The target was 5-hmdU DNA kinase, an enzyme that phosphorylates 5-hydroxymethyluracil in DNA. The site was a patch of strands and loops, where hydrophobic side chains lay among an arginine and several aspartates.

Target sequence: MKYINVRGCNGSGKTTLLRCLARDPLCRVINVIVPDHKPIPVTYAPDGIAIIGDYTPAAAGATTAGLDRIKTQAAAKAVAELVGRDPDVKAVLFEGVVVSTIYGPWQEWSKANGGMIWAFLDTPLEVCLKRIQERNGGKPIKEDQVADKHRTIARVRDKALADGETVRDIHWETALKDIKAVIENLG

Starting minibinder, 66 residues: MTEDERRFRYFWRFNQQASDPPTEENIEAAARYVPEAQRERFRRLMREDGGAGRERVEREVEELLR

Here is the predicted structure of the unmutated complex.
């Protein structure tokens, strides 16, 4: 099992968490070629960590990263599979807001690929909303849409648990420590 | 293999495939794993990686690190 899907709504800290893993100056970005899609950047960090997307500091100004920049679920699955086949890659991490609300297709993919860890950030809704508002310079945000996603993702987590999927809760205040522990325990 | 050797080999493998040249920060971090007497030569070689001579630079760096 190599796959870790980090899940959470807008403002939960998914992108920031993965950027912390890519702070190592030994990281390099490779554009991976998949069928019927433009090349997809993948960040390779030391010790066998790969992150789907460009999470290096040069990309830090982008509002979206990871799977939200990939046009189809098929392309996202294809790049994850290619990266996961590399024997030097021990962990494949990926995140996105849209993928976080999706259960069935990703549960099927997980089973077909030897399983994945469903890593849910437990960030409270009020913290998510505050973070989004701060990013937008205090401008109004669509709080109901964020709340709906937050609730949907909580339901996805409960369904994954009920179906016997490997679920891990990542505490938002210690997220980096928690995700590193998940990575270390993959083997 | 030491942890330092493992981290350097990881950097080197993926540097050869990377879309962009290494940044100054990438070079300095990798230089830590090069013997001290060879570090300034390593930095120069990595900075000269402008695309046109990439294959030559890669050979020279591999020889330097043996």
């Amino acid at each position: 099992m190599k796959y870790i899907n980090v899940r959470g709504c807008n403002g939960s800290g998914k992108t920031t968490l993965l950027r912390c893993l890519a702070r190592d100056p030994l990281c390099r970005v490779i554009n991976v070629i998949v069928p019927d899609h433009k090349p997809i950047p993948v960040t390779y960090a030391p010790d066998g960590i790969a992150i789907i997307g460009d999470y290096t500091p040069a990309a830090a100004g982008a509002t979206t990263a990871g799977l939200d920049r990939i046009k189809t679920q098929a392309a996202a699955k294809a790049v994850a599979e290619l990266v996961g086949r590399d024997p030097d890659v021990k962990a494949v991490l990926f995140e996105g807001v849209v993928v976080s609300t999706i259960y069935g297709p990703w549960q099927e993919w997980s089973k077909a690929n030897g399983g994945m860890i469903w890593a849910f950030l437990d960030t409270p809704l009020e913290v998510c909303l505050k973070r989004i508002q701060e990013r937008n310079g205090g401008k109004p945000i669509k709080e109901d849409q964020v709340a709906d996603k937050h609730r949907t993702i909580a339901r996805v987590r409960d369904k994954a648990l009920a179906d016997g999927e490997t679920v891990r809760d990542i505490h938002w205040e210690t997220a980096l420590k928690d995700i590193k522990a998940v990575i270390e325990n993959l083997g | 293999m030491t942890e330092d050797e493992r981290r350097f080999r990881y950097f080197w493998r993926f540097n050869q495939q990377a879309s962009d040249p290494p940044t100054e920060e990438n070079i300095e971090a990798a230089a830590r794993y090069v013997p001290e007497a060879q570090r300034e030569r390593f930095r120069r070689l990595m900075r000269e990686d402008g695309g046109a001579g990439r294959e030559r630079v890669e050979r020279e760096v591999e020889e330097l690190l043996r």

The binder's first helix made most of the contacts, helped by the following loop and second helix. All structures and effects on binding came from computation, not experiment. Each mutant was built from and compared with the reference, the best design up to that point.

## Mutant 1: Asn15Asp/Tyr33Val

Predicted binding was far weaker with Asn15Asp/Tyr33Val, and the pair was dropped. Asn15, in the binder's first helix, had lain against and hydrogen-bonded to target Arg28, while Tyr33 in the second helix only grazed target Leu26. An aspartate might seem a natural partner for arginine, but no reliable complex emerged, and neither mutation could be blamed alone.

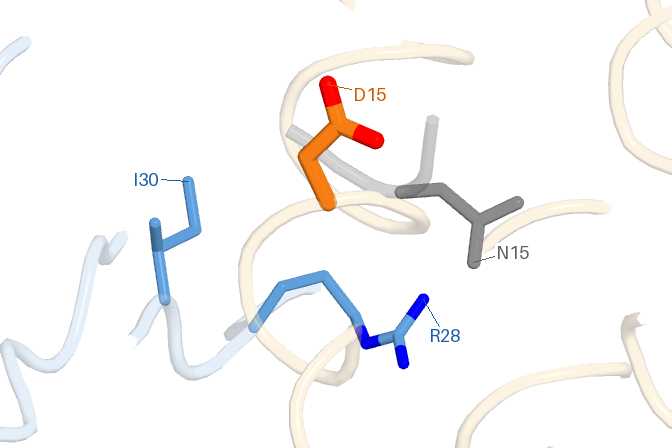
Asn15Asp overlaid on the reference pose near target Arg28 and Ile30, with the old side chain gray, the new one orange and target residues blue. Only one of the repeated predictions is pictured each time, with dashes for its possible hydrogen bonds; the text follows the consensus of the predictions, so the two can differ.

## Mutant 2: Phe14Tyr

Phe14Tyr ranked better and became the reference. This first-helix ring still rested on target Ile30 and Tyr44, and its new hydroxyl hydrogen-bonded to target Asp86. Adding a polar contact without sacrificing packing probably explained the gain. Elsewhere, binder Asn26 gained a hydrogen bond to the backbone of target Cys27, and binder Arg7 left target Leu26.

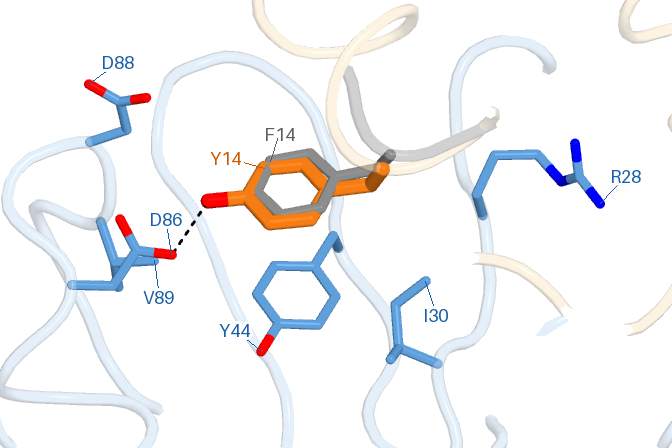
Phe14Tyr among target residues including Ile30, Tyr44 and Asp86.

## Mutant 3: Arg7Val/Pro21Trp

Arg7Val/Pro21Trp gave a much poorer predicted binder and was discarded. Arg7 in the first helix had formed salt bridges with target Asp24 and Asp47 and leaned on Pro46, whereas Pro21 in the binder's loop only brushed target Arg28. The mutant could not be placed with confidence. Lost charge pairing was a plausible cause, though the bulky tryptophan may have contributed.

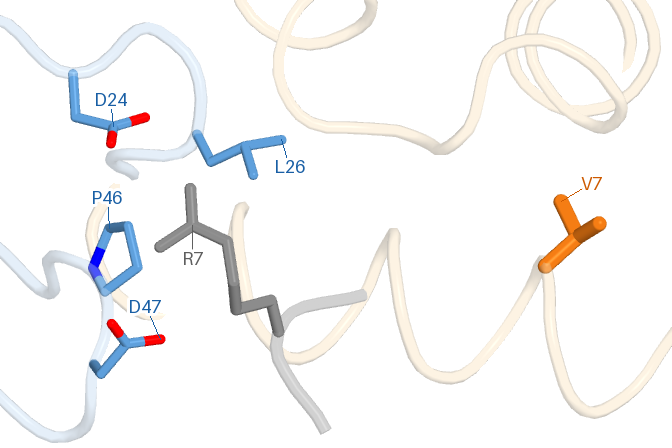
Arg7Val overlaid on the reference pose beside target Asp24, Leu26, Pro46 and Asp47.

## Mutant 4: Gln17Leu

Gln17Leu was predicted to diminish binding sharply, so glutamine stayed. From the end of the first helix it had packed against target Ile30. Leucine would ordinarily suit such a hydrophobic neighbour, yet no dependable pose was found, and the contacts did not explain why.

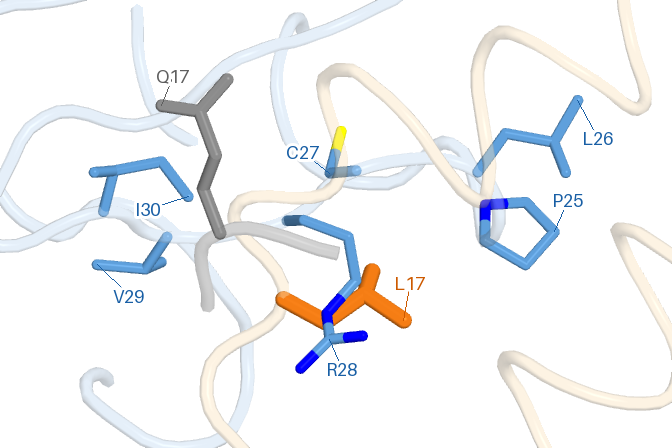
Gln17Leu overlaid on the reference pose, with target Pro25 through Ile30.

## Mutant 5: Tyr10Ala/Tyr14Val

Tyr10Ala/Tyr14Val ranked far worse and was not kept. Tyr10 in the first helix had covered target Tyr44, Ala45, Pro46, Gly48 and Asp88 and hydrogen-bonded to the Ile49 backbone. Binder Tyr14 had engaged target Ile30, Tyr44 and Asp86. No convincing complex remained, presumably because the small replacements offered less packing surface and no hydroxyls.

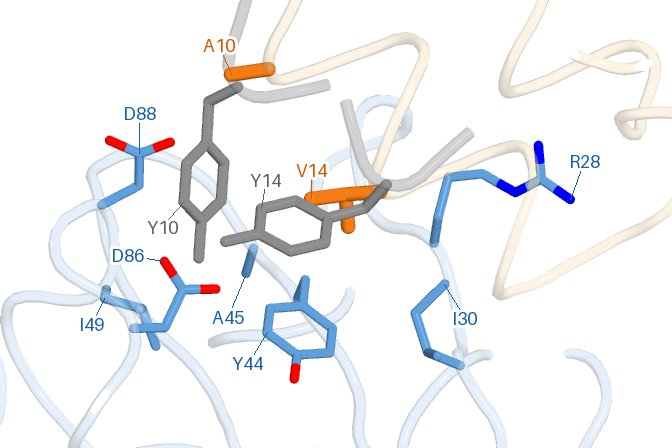
Tyr10Ala/Tyr14Val overlaid on the reference pose near target Ile30, Tyr44, Ile49 and Asp86.

## Mutant 6: Arg7Phe

With Arg7Phe, predicted binding was much weaker, and the reference stood. Phenylalanine could offer bulk toward target Pro46 but no salt bridges to Asp24 or Asp47, and the binder's placement became uncertain. This single mutation suggested that hydrophobic bulk could not replace positive charge here, consistent with the valine mutant.

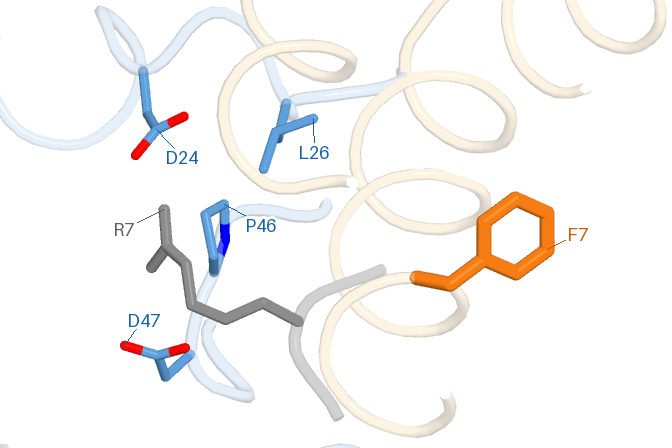
Arg7Phe overlaid on the reference pose beside target Asp24, Leu26, Pro46 and Asp47.

## Mutant 7: Tyr10Ala/Arg13Tyr

Tyr10Ala/Arg13Tyr was a far poorer predicted binder and was set aside. It removed both the broad contact of binder Tyr10 and the charge by which Arg13, one helical turn along, paired with target Asp86 and Asp88. Either loss could have accounted for the absence of a reliable pose.

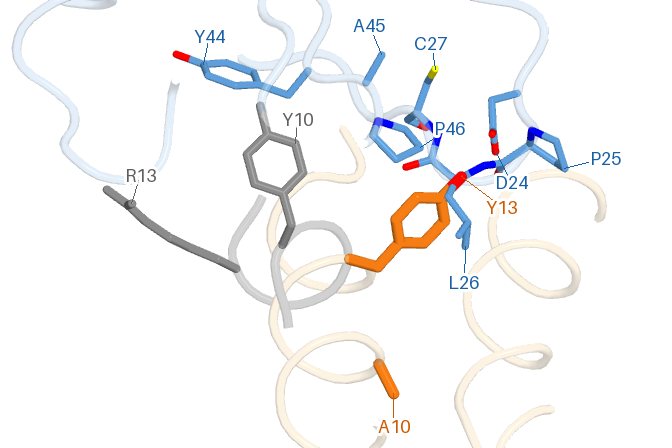
Tyr10Ala/Arg13Tyr overlaid on the reference pose, with target residues including Tyr44, Ala45 and Pro46.

## Mutant 8: Pro21Arg/Asn26Glu

Pro21Arg/Asn26Glu ranked much worse, leaving the reference unchanged. Binder Pro21 had scarcely met target Arg28, but Asn26 in the second helix had hydrogen-bonded to the target backbone at Pro25 and Cys27. No trustworthy complex was obtained. Glutamate lacks the amide's hydrogen-bond donor, which may have mattered, and losing proline may have loosened the loop.

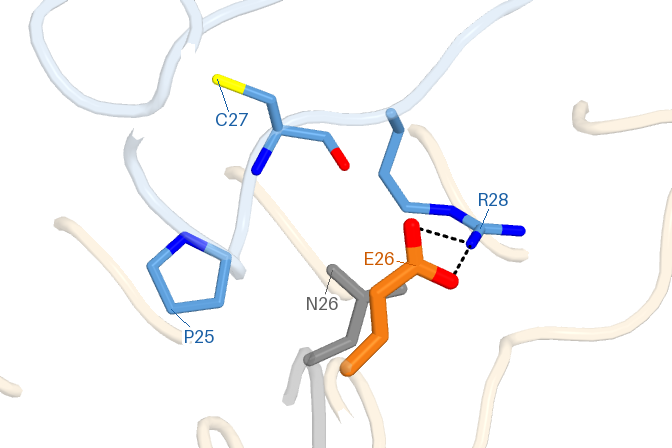
Asn26Glu with target Pro25, Cys27 and Arg28.

## Mutant 9: Arg13Lys/Asp20Ser

Arg13Lys/Asp20Ser was predicted to boost binding, and both mutations were carried forward. Lysine preserved the salt bridges to target Asp86 and Asp88. In the binder's loop, Ser20 kept the hydrogen bond that Asp20 had made through its backbone to target Arg28. These unchanged contacts left the gain unexplained.

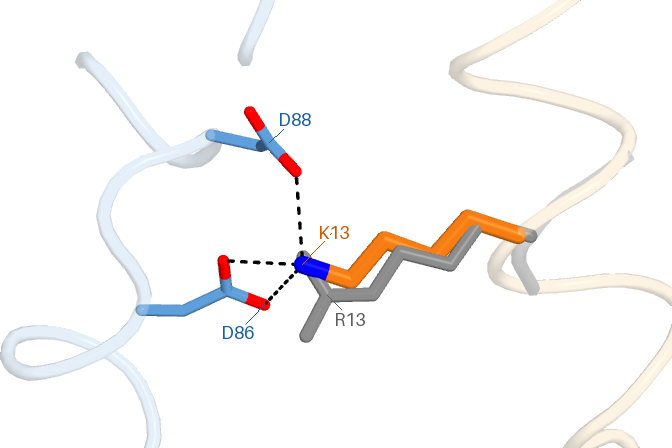
Arg13Lys with target Asp86 and Asp88.

## Mutant 10: Glu3Arg/Tyr10Leu

Predicted binding was stronger with Glu3Arg/Tyr10Leu, which became the reference. Early in the first helix, Glu3 had held a negative charge near target Asp47. Arginine made no lasting contact but may have relieved that repulsion. Binder Leu10 touched only target Pro46 and Asp88, giving up the tyrosine's wider packing and hydrogen bond.

The interface also shifted. Binder Arg9 paired with target Asp88, binder Ser19 hydrogen-bonded to the backbone of target Val29, and binder Glu25 met target Pro25, while binder Arg7 lost its bridge to target Asp47. Neither mutation could be credited separately.

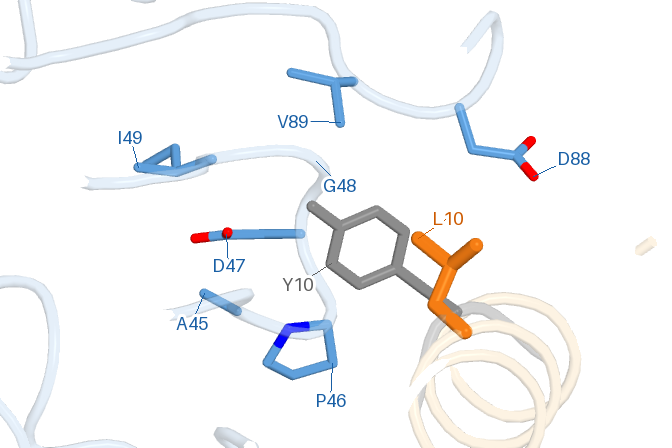
Tyr10Leu among target residues including Pro46, Ile49 and Asp88.

## Mutant 11: Leu10Trp/Ser19Tyr

Leu10Trp/Ser19Tyr ranked far worse and was dropped. Tryptophan spread further than leucine, adding target Tyr44, Ala45, Gly48, Ile49 and Val89, and binder Arg3 and Arg7 gained bridges to target Asp47. In the binder's loop, however, Tyr19 lost the serine's hydrogen bonds to the backbone of target Val29 and its packing against Asn31. Binder Ala18 and Pro21 released target Arg28, and binder Arg9 left target Asp88. The loop's losses seemed to outweigh the extra packing.

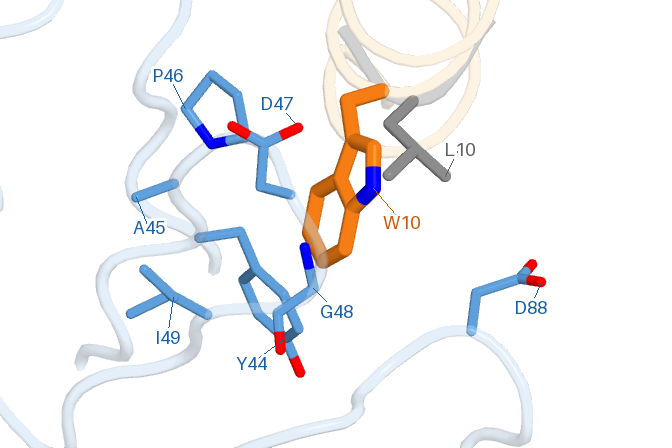
Leu10Trp with target Tyr44 through Ile49 and Asp88.

## Mutant 12: Gly50Asp/Gly53Asn

Gly50Asp/Gly53Asn made a better predicted binder and was adopted. Neither loop position touched the target consistently, before or after. Binder Asn26 gained a hydrogen bond to target Arg28, while binder Glu25 left target Pro25. Replacing flexible glycines might have steadied the fold, but the contacts gave no direct explanation.

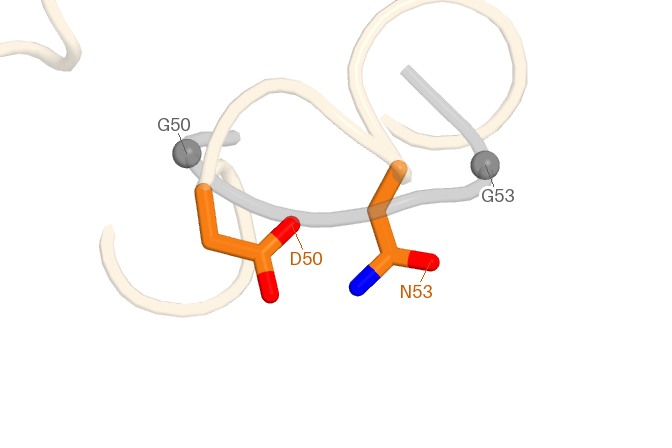
Gly50Asp/Gly53Asn, with no target residue near enough to be drawn.

## Mutant 13: Asn15Thr/Glu48Gln

Asn15Thr/Glu48Gln was predicted to diminish binding greatly and was rejected. Threonine lost the asparagine's hold on target Arg28, while position 48, in the binder's third helix, had no stable target contact in either form. Binder Tyr14 also lost its hydrogen bond to target Asp86, binder Ala18 its contact with target Arg28, and binder Ser19 its backbone pairing with target Val29. Which mutation caused this wider loosening was unclear.

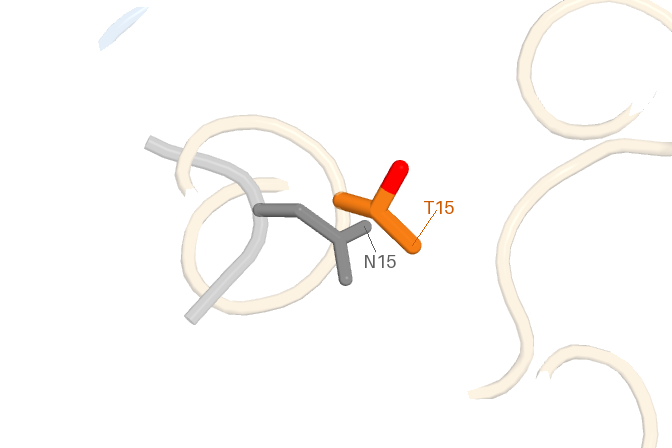
Asn15Thr with the old binder overlaid on the new pose and no target residue near enough to be drawn.

## Mutant 14: Asn15Thr/Glu58Ala

Asn15Thr/Glu58Ala left predicted binding about the same, and the reference was retained. This time threonine kept both the hydrogen bond and the packing with target Arg28. Position 58, in the binder's fourth helix, made no persistent contact before or after. Binder Tyr14 traded its bond to target Asp86 for contact with Arg28, which binder Ala18 lost. Threonine could thus be tolerated, suggesting that the preceding result depended on the accompanying mutation.

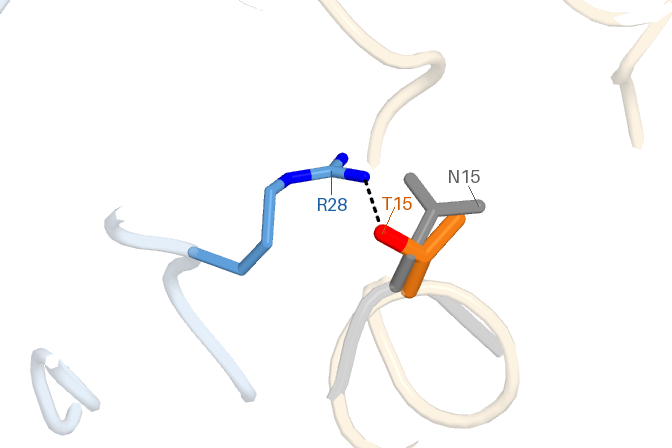
Asn15Thr beside target Arg28.

## Mutant 15: Ala18Lys

Ala18Lys ranked worse and was not kept. The loop alanine had nestled against target Arg28, whereas lysine found no steady partner. Binder Pro21 also lost its backbone hydrogen bond to that arginine, although binder Arg7 regained target Leu26. A long, positive side chain was probably ill suited beside another positive charge.

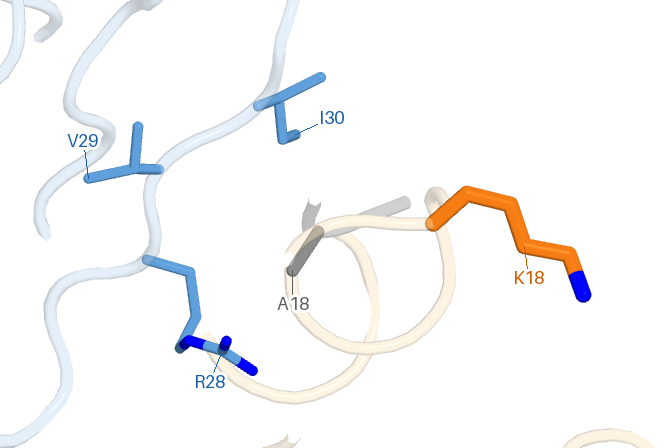
Ala18Lys with target Arg28, Val29 and Ile30.

## The final design

The best design was mutant 12, which ranked far better than the start and carried Glu3Arg/Tyr10Leu/Arg13Lys/Phe14Tyr/Asp20Ser/Gly50Asp/Gly53Asn.

Final sequence: MTRDERRFRLFWKYNQQASSPPTEENIEAAARYVPEAQRERFRRLMREDDGANRERVEREVEELLR

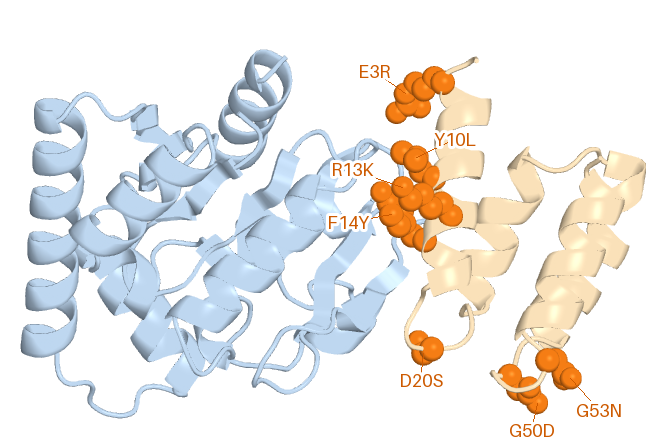
The final complex, with the target pale blue, the binder pale orange and side chains that differ from the start as orange spheres.

The predictions favored a first helix with positive charges flanking hydrophobic contacts: arginine at 7 for target Asp24, and lysine at 13 for target Asp86 and Asp88. Between them, binder Leu10 met target Pro46, and binder Phe11 covered target Leu26 and Arg28. Tyrosine was preferred to phenylalanine at 14, where it also reached target Asp86, and glutamine to leucine at 17.

Around target Arg28 and the adjacent backbone, they favored neutral hydrogen-bonding side chains at binder positions 15 and 26, and small residues along the loop from 18 to 21. They disfavored a hydrophobic residue at 7 and lysine at 18. On the less certain evidence of paired mutations, they also argued against alanine at 10, bulk at 19, and acidic residues at 3, 15 and 26.